Mutations in a nanobody designed against NrdR

The target was the transcriptional repressor NrdR from Chromobacterium violaceum.

Target sequence: MKCAFCGNPDTQVIDSRVSEDGSSIRRRRRCPACDKRFTTFETADVRMPQVVKTAGHRSEFDIEKVRTSFLRALHKRPVSTTLVDEAIDRICHKLLQLGEREVSSRQIGEMVMNELARLDKVAYVRFASVYRSFQDISEFTDAIKEIQKSSH

Starting nanobody, numbered sequentially along the chain: QVQLQESGGGLVQPGGSLRLSCAASGFNFSRNDMSWVRQAPGEGREWVSDIDAFFEWPFYADSVKGRFTIARDNVKNTLYLLMDSLKSDDTAVYYCAREVYSSSGGEPVREIHWGQGTQVTVSS

Backbone model:
């Protein structure tokens, strides 16, 4: 790795420590040319899949669009931002585990619905009524009954 | 009855900017993906941009990517297209569009609802 001070390309690692959460490696380096020391951090470079439509149109994954959908569904609901952040982290983890370069907006929507069902049943119904485009009243009524059963 | 009404077109110089609007009524706007399509004189219709209903994922044709921005306001039931760095090739009638699928006897029937269009002319 290049020296941050003199540009010598061959710096030496003299110490490595894994961060407290295990997600990064802190390395202490020494330049043999100028004898200065500096610290570097190594983290995983992971890319979220692109969002696609059926016609092959693509958009970059934007975690804030997912967060906004949770906040709309959870408006005035007693659910902490910590729980929302954890749900979003689970969705991102599932997307990375799939290993695909692309994901549909529909797949993301199903993941959000599954998390909302765990967080707040009213928010789940709000999201589901918009997202699934229920074709008749019986489908909507069945969704309400499932929520009421889970409340007991 | 579905209605789509485009506005905001006009005459601009190359490098100029315009903001198109599409007022929607007669359907649940927040549940529908929406798109912009354009038609230059003597040409077929060309897809320009889509926006997803639920997450608002934007999608762009390569010819407009980086220059155009699609947005929606689900409270006002309005679709927008912000056009920057306009070129003569962008001269067209711009249509707001919605694709509808209906079932009749178990077979899906595809319908496309178009607005009247708004003229965009880019010339010196």
């Amino acid at each position: 790795m290049k020296c941050a001070f003199c540009g010598n390309p061959d710096t030496q690692v003299i110490d490595s420590r894994v961060s407290e959460d295990g997600s990064s490696i802190r390395r202490r380096r020494r330049c043999p040319a100028c004898d200065k020391r500096f610290t570097t951090f190594e983290t995983a470079d992971v890319r979220m899949p692109q969002v696609v439509k059926t016609a092959g149109h693509r958009s970059e994954f934007d975690i804030e669009k997912v967060r906004t959908s949770f906040l709309r569904a959870l408006h005035k609901r007693p659910v902490s931002t910590t729980l929302v952040d954890e749900a979003i982290d689970r969705i991102c983890h599932k997307l990375l585990q799939l290993g695909e370069r692309e994901v549909s907006s529909r797949q993301i929507g199903e993941m959000v619905m599954n998390e909302l069902a765990r967080l707040d049943k009213v928010a789940y119904v709000r999201f589901a009524s918009v997202y699934r485009s229920f074709q008749d009243i019986s489908e909507f009524t069945d969704a309400i009954k499932e929520i009421q059963k889970s409340s007991h | 009855q579905v209605q789509l009404q485009e506005s905001g077109g006009g005459l601009v110089q190359p490098g100029g900017s315009l903001r198109l609007s599409c007022a929607a009524s007669g359907f649940n706007f927040s549940r529908n993906d929406m798109s912009w399509v354009r038609q230059a004189p003597g040409e077929g219709r060309e897809w320009v941009s889509d926006i997803d209903a639920f997450f608002e994922w934007p999608f762009y044709a390569d010819s407009v990517k980086g220059r155009f921005t699609i947005a929606r306001d689900n409270v006002k039931n309005t679709l927008y297209l912000l056009m920057d760095s306009l070129k003569s090739d962008d001269t067209a009638v711009y249509y707001c569009a919605r694709e509808v699928y209906s079932s009749s006897g178990g077979e899906p029937v595809r319908e496309i609802h178009w607005g009247q269009g708004t003229q965009v002319t880019v010339s010196s």

All structures and binding outcomes were predicted by computation, and none was measured.

(1) Following mutation of the binder's Arg31 to Leu and Pro58 to Trp, the complex was predicted to be less stable than with the starting sequence, which remained the parent. Arg31 in CDR1 had only grazed target Val130 and Ser133, whereas Pro58 in CDR2 had rested against target Lys65 and made a backbone hydrogen bond to target Ser59. The variant could not be placed reliably, and neither mutation could be singled out.

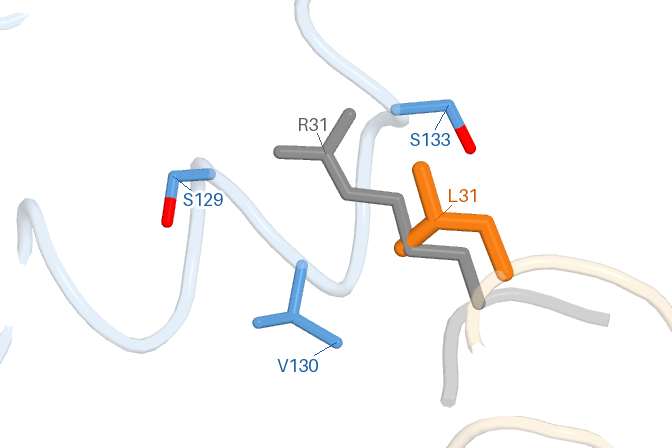
Arg31 to Leu near target Ser129, Val130 and Ser133, with the old side chain in gray, the new one in orange and target residues in blue. The close-ups each come from a single predicted structure, whose polar contacts are dashed; the discussion ignores those that don't recur across predictions.

(2) The design carrying Asp52 to Tyr, Trp57 to His and Pro58 to Ser, all in CDR2, was predicted to bind far worse and was dropped. Trp57 had contacted target Val51, Phe61, Asp62, Lys65, Val66 and Ile108 and hydrogen-bonded to target Ser105, which Asp52 only brushed. No dependable pose emerged. A smaller, more polar histidine probably covered this largely hydrophobic patch poorly, although the other mutations may have contributed.

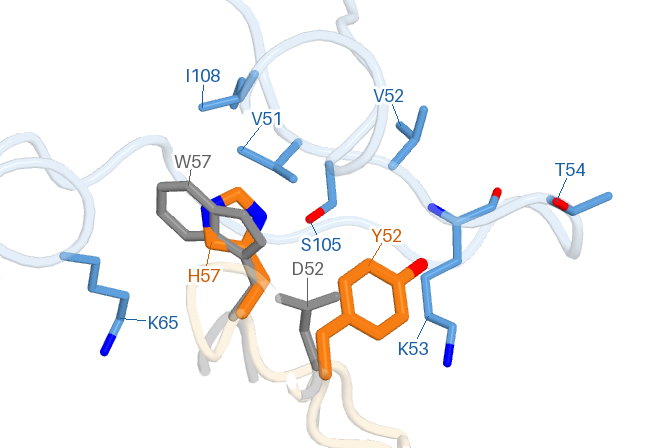
Trp57 to His and Asp52 to Tyr, superimposed on the parent pose, with target residues including Val51, Lys65, Ser105 and Ile108.

(3) When Asp52 to Tyr and Phe59 to Leu were introduced, predicted affinity fell, and the parent sequence was retained. Phe59 in CDR2 had lain across target strand residues Val52, Lys53, His57, Arg58 and Ser59. Leucine lacks that flat ring, and tyrosine adds bulk at position 52, but the pose was too uncertain to show which mattered.

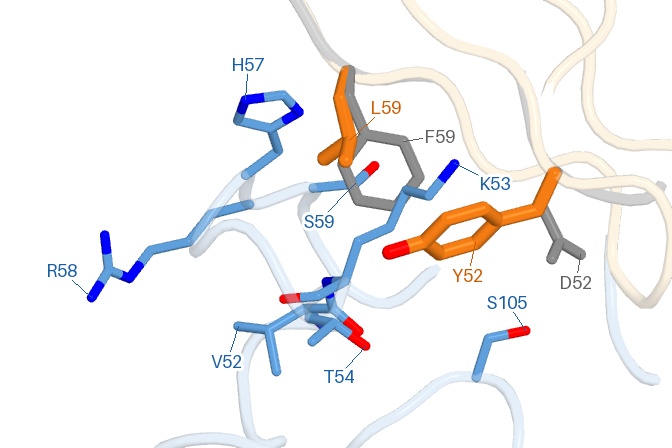
Phe59 to Leu and Asp52 to Tyr, superimposed on the parent pose, with target residues including Val52, Lys53, His57 and Ser105.

(4) With Arg31 to Lys and Phe59 to Leu, modelled binding was about on par with the parent sequence, which was kept. The nanobody adopted a different pose, in which Lys31 formed a salt bridge with target Asp62 and Leu59 met target Val130. The similar outcome therefore did not show that leucine could replace phenylalanine on the target strands.

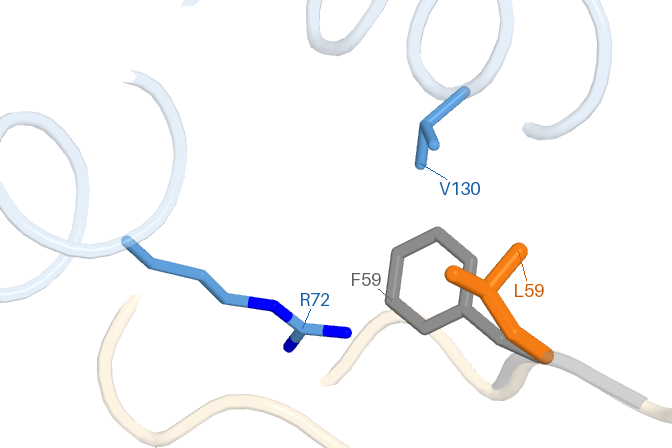
Phe59 to Leu near target Arg72 and Val130, with the parent binder superimposed on the new pose.

(5) Following Asp52 to Asn and Trp57 to Phe, the predicted complex was far less stable, and the design was discarded. Although both mutations were conservative, no reliable pose was found. Phenylalanine offers less surface than tryptophan and lacks the ring nitrogen that can donate a hydrogen bond, which may have mattered near target Ser105. The lost charge at binder position 52 remained another possible cause.

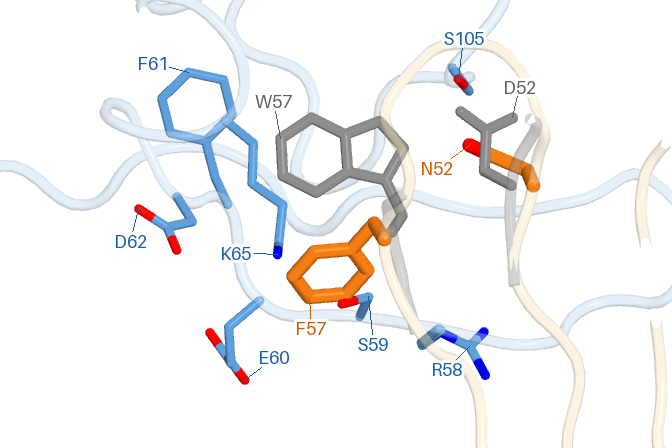
Trp57 to Phe and Asp52 to Asn, superimposed on the parent pose, with target residues including Phe61, Asp62, Lys65 and Ser105.

(6) The design combining Asp33 to Pro, Asp52 to Tyr and Phe55 to Ser was dropped, with far worse predicted binding. Asp33 in CDR1 had formed a salt bridge with target Lys53, and Phe55 in CDR2 had sat against target helix residues Ser69, Ile108, Gly109 and Val112. Losing a charge pair and a large hydrophobic group together plausibly explained why the variant had no well-defined placement.

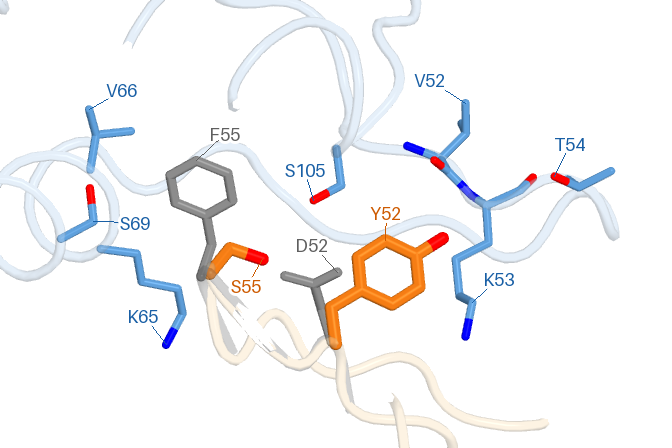
Phe55 to Ser and Asp52 to Tyr, superimposed on the parent pose, with target residues including Lys53, Val66, Ser69 and Ser105.

(7) When Phe54 to Trp, Phe55 to Asp and Trp57 to Glu were put into CDR2, predicted affinity fell sharply, and the parent sequence stood. Phe54 had contacted target Val130 and Tyr131, and the other two rings had also covered largely nonpolar surface. Burying carboxylates there would be expected to be costly, because they must shed water. The pose was unresolved, and Trp54 could not be assessed separately.

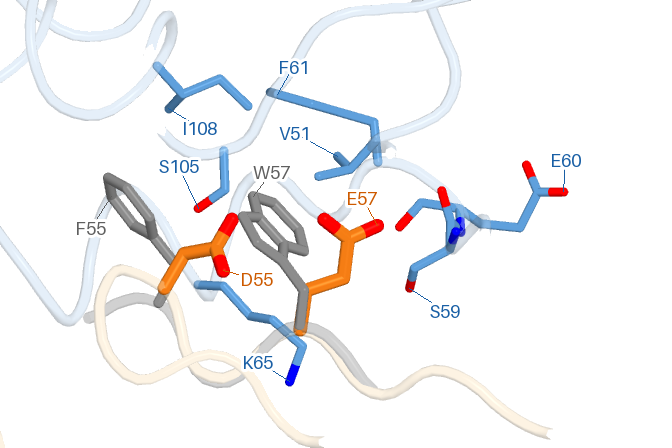
Trp57 to Glu and Phe55 to Asp, superimposed on the parent pose, with target residues including Val51, Phe61, Lys65 and Ile108.

(8) With Phe54 to Leu alone, binding was predicted to be tighter, and this design became the parent sequence. Leu54 preserved the backbone hydrogen bond to target Arg72 and the contacts with target Val130 and Tyr131, and also reached target Phe127. The pose shifted, bringing binder Arg31, Asp50 and Phe55 against target Ser129, Lys53 and Lys65, respectively. The smaller, branched side chain probably fitted this helical surface more closely while remaining hydrophobic.

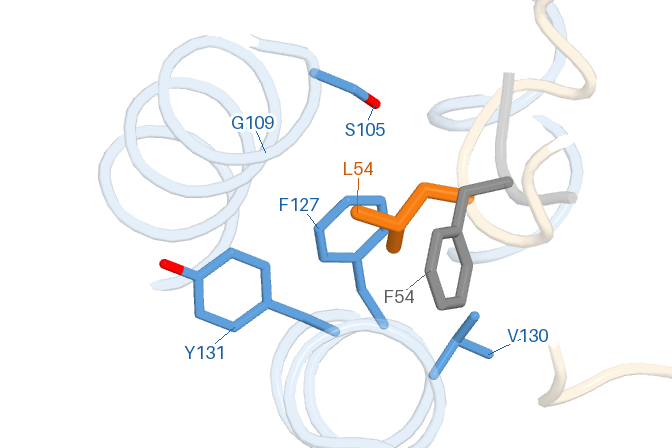
Phe54 to Leu with target Ser105, Gly109, Phe127, Val130 and Tyr131.

(9) Following Asp33 to Trp, the modelled complex was far less stable, and the mutation was not kept. Asp33 had both touched target Lys53 and paired with its charge. Trp33 instead lay against target Thr68 and Arg72 in a different pose, suggesting that a bulky, neutral ring did not suit the site beside the lysine.

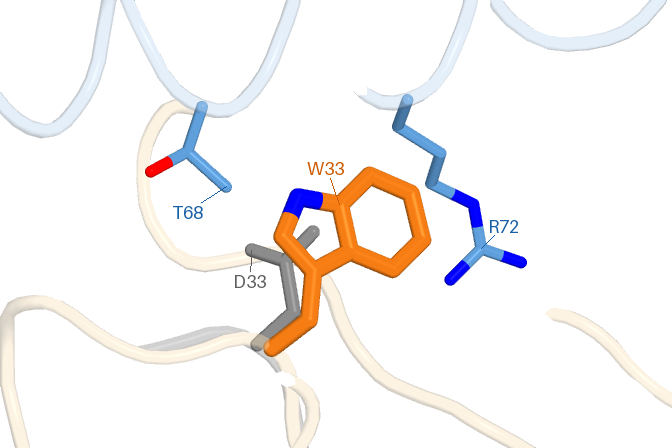
Asp33 to Trp near target Thr68 and Arg72, with the parent binder superimposed on the new pose.

(10) The design with Leu54 to Phe, Trp57 to Tyr and Ser104 to Gly was predicted to bind far worse and was dropped. It reversed the gain of design 8 and put a smaller ring where Trp57 had covered target Val51, Phe61, Asp62, Lys65 and Val66. Ser104 in CDR3 had made no persistent contact, so the CDR2 mutations were the likelier causes, although no trustworthy pose confirmed this.

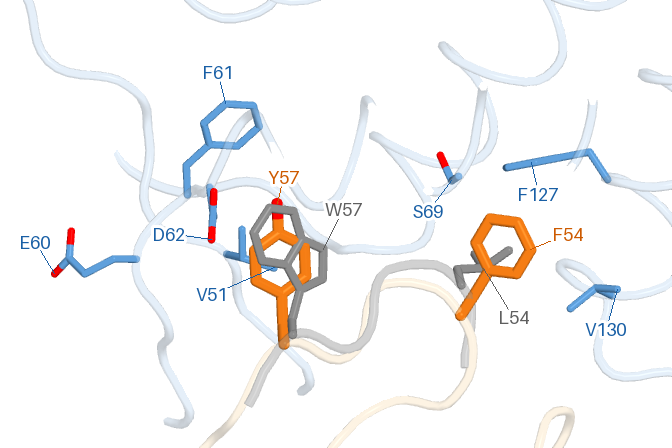
Trp57 to Tyr and Leu54 to Phe with target residues including Val51, Phe61, Phe127 and Val130.

(11) When Leu54 to Ser was introduced, predicted affinity fell steeply, and leucine was retained. In a shifted pose, Ser54 made a backbone hydrogen bond to target Ser69 in place of Arg72 and lost the contacts with target Phe127, Val130 and Tyr131. Binder Arg31 also left target Ser129. Together with design 8, this implied that position 54 needed a well-fitting nonpolar group, and that small size alone was insufficient.

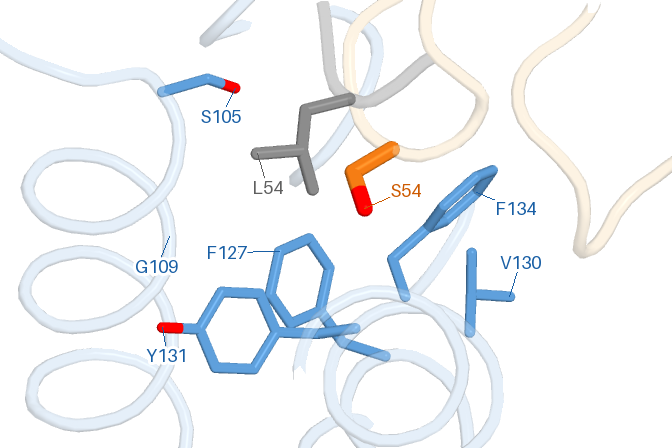
Leu54 to Ser with target residues including Phe127, Val130, Tyr131 and Phe134.

(12) With Phe55 to Asn, computed binding was far looser than for the parent sequence, which was kept. Phe55 had been surrounded by target Lys65, Val66, Ser69, Ile108, Gly109, Val112 and Phe127. The variant had no reliable pose, probably because a short, polar amide could not fill this hydrophobic site between helices.

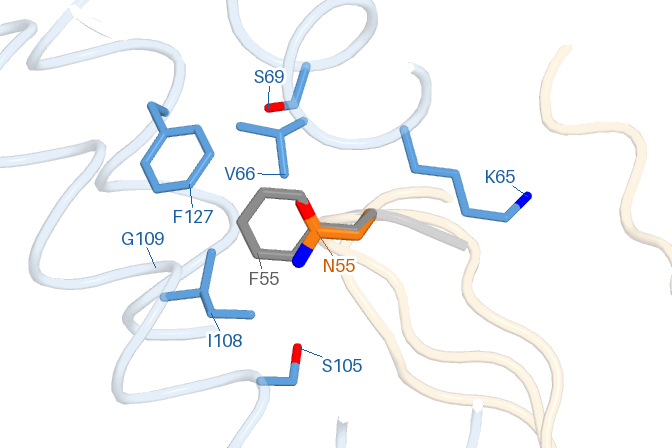
Phe55 to Asn, superimposed on the parent pose, with target residues including Val66, Ser69, Ile108 and Phe127.

(13) Following Ala53 to Ser and Phe59 to Trp, the predicted complex was about equally stable, and neither mutation was carried forward. Position 53 in CDR2 stayed marginal, grazing target Val130. Trp59 kept most of the strand contacts, reached target Ser105 and hydrogen-bonded to the backbone of target Val51 and His57. Binder Phe55 also met target Ser105, and Trp57 bonded to the backbone of target Glu60. The contacts did not explain the absence of a gain.

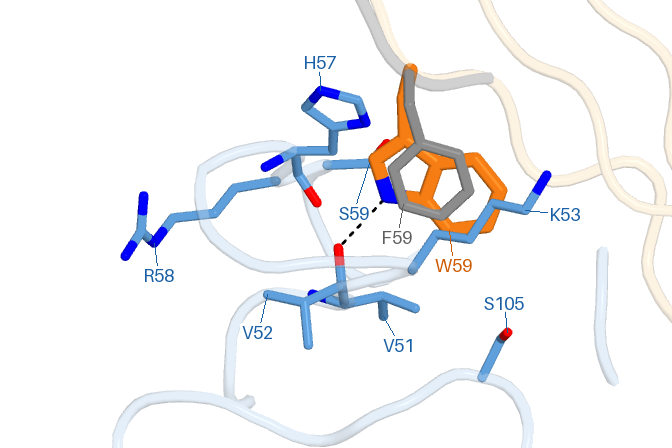
Phe59 to Trp with target residues including Val51, Lys53, His57 and Ser105.

(14) The design carrying Phe55 to Met, Pro58 to Thr and Gly105 to Arg was predicted to bind better and became the parent sequence. Met55 retained contact with target Val66, Ser69, Ile108, Val112 and Phe127, and Thr58 preserved the backbone hydrogen bond to target Ser59. Binder position 105, in CDR3, made no lasting contact before or after. Binder Arg31 lost its contact with target Ser129, and binder Asp52 its hydrogen bond to target Ser105. Flexible, nonpolar methionine may have adapted well to the site, but the gain could not be assigned to one mutation.

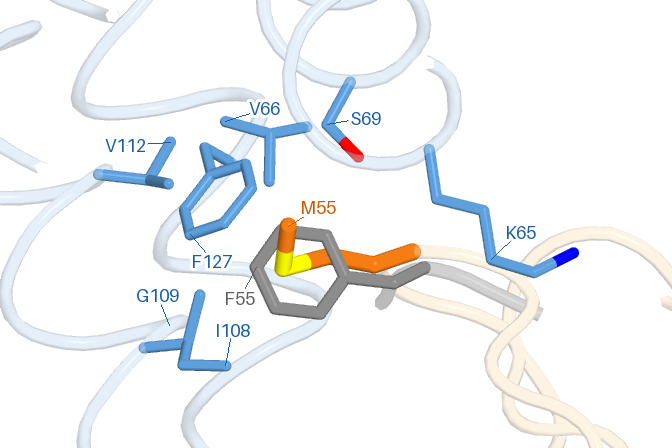
Phe55 to Met with target residues including Val66, Ile108, Val112 and Phe127.

(15) When Glu56 to Gln and Ser104 to Lys were added, predicted affinity rose, and both entered the parent sequence. Glu56 in CDR2 had made a salt bridge with target Arg72 and a backbone hydrogen bond to target Lys65. Gln56 simply rested against that arginine, and binder position 104 still had no stable contact. Binder Asp52 regained its bond to target Ser105, Leu54 reached target Gly109, and Met55 made a backbone hydrogen bond to target Arg72. Meanwhile, binder Asp50 lost its salt bridge with target Lys53, and Thr58 its bond to target Ser59. The loop may have settled more favorably, but these exchanges did not identify a cause.

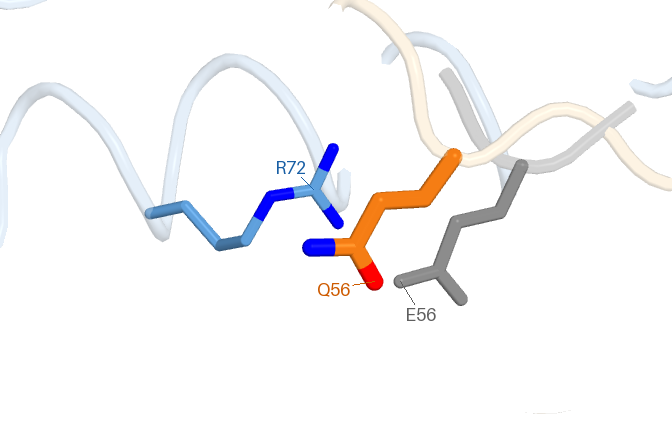
Glu56 to Gln beside target Arg72.

(16) With Glu99 to Gln in CDR3, modelled binding was looser, and the parent sequence was retained. Glu99 had formed a salt bridge with target Lys53, whereas Gln99 made no consistent contact. Binder Gln56 and Thr58 gained backbone hydrogen bonds, while binder Asp50, Asp52 and Leu54 each lost a contact. Because the two side chains are similar in size, the missing charge was the likely cause.

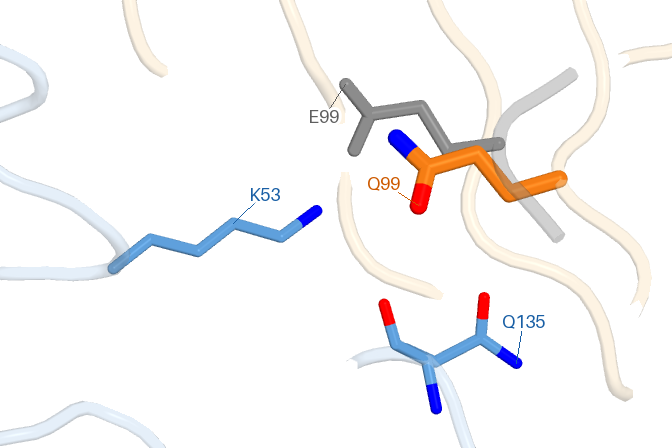
Glu99 to Gln with target Lys53 and Gln135.

Design 15 was the best overall and was predicted to bind far better than the starting nanobody, with a confidently modelled interface. It carried Phe54 to Leu, Phe55 to Met, Glu56 to Gln, Pro58 to Thr, Ser104 to Lys and Gly105 to Arg.

Final sequence: QVQLQESGGGLVQPGGSLRLSCAASGFNFSRNDMSWVRQAPGEGREWVSDIDALMQWTFYADSVKGRFTIARDNVKNTLYLLMDSLKSDDTAVYYCAREVYSSKRGEPVREIHWGQGTQVTVSS

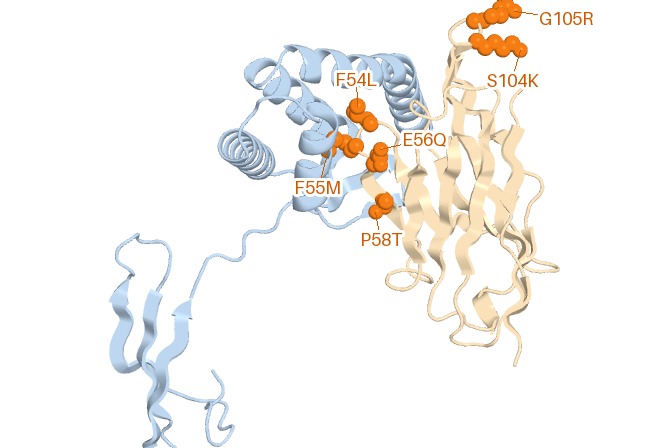
The whole final complex, with the target in pale blue, the binder in pale orange and side chains that differ from the start as orange spheres.

The predictions favored an interface carried by hydrophobic CDR2 side chains. At binder position 54, facing target Phe127, Val130 and Tyr131, leucine was preferred to phenylalanine and strongly to serine. Position 55 accommodated methionine or phenylalanine against target Val66, Ile108 and Val112. Position 57 favored tryptophan over target Val51 and Phe61: every design replacing it fared far worse, although each carried other mutations. Position 59 accepted phenylalanine or tryptophan along the target strands.

Beside this core, the predictions favored acidic side chains at binder positions 33 and 99, paired with target Lys53, whereas the salt bridge from position 56 to target Arg72 appeared dispensable. They argued against small polar or acidic residues in the hydrophobic core, smaller rings at position 57, and neutral replacements for binder Asp33 and Glu99.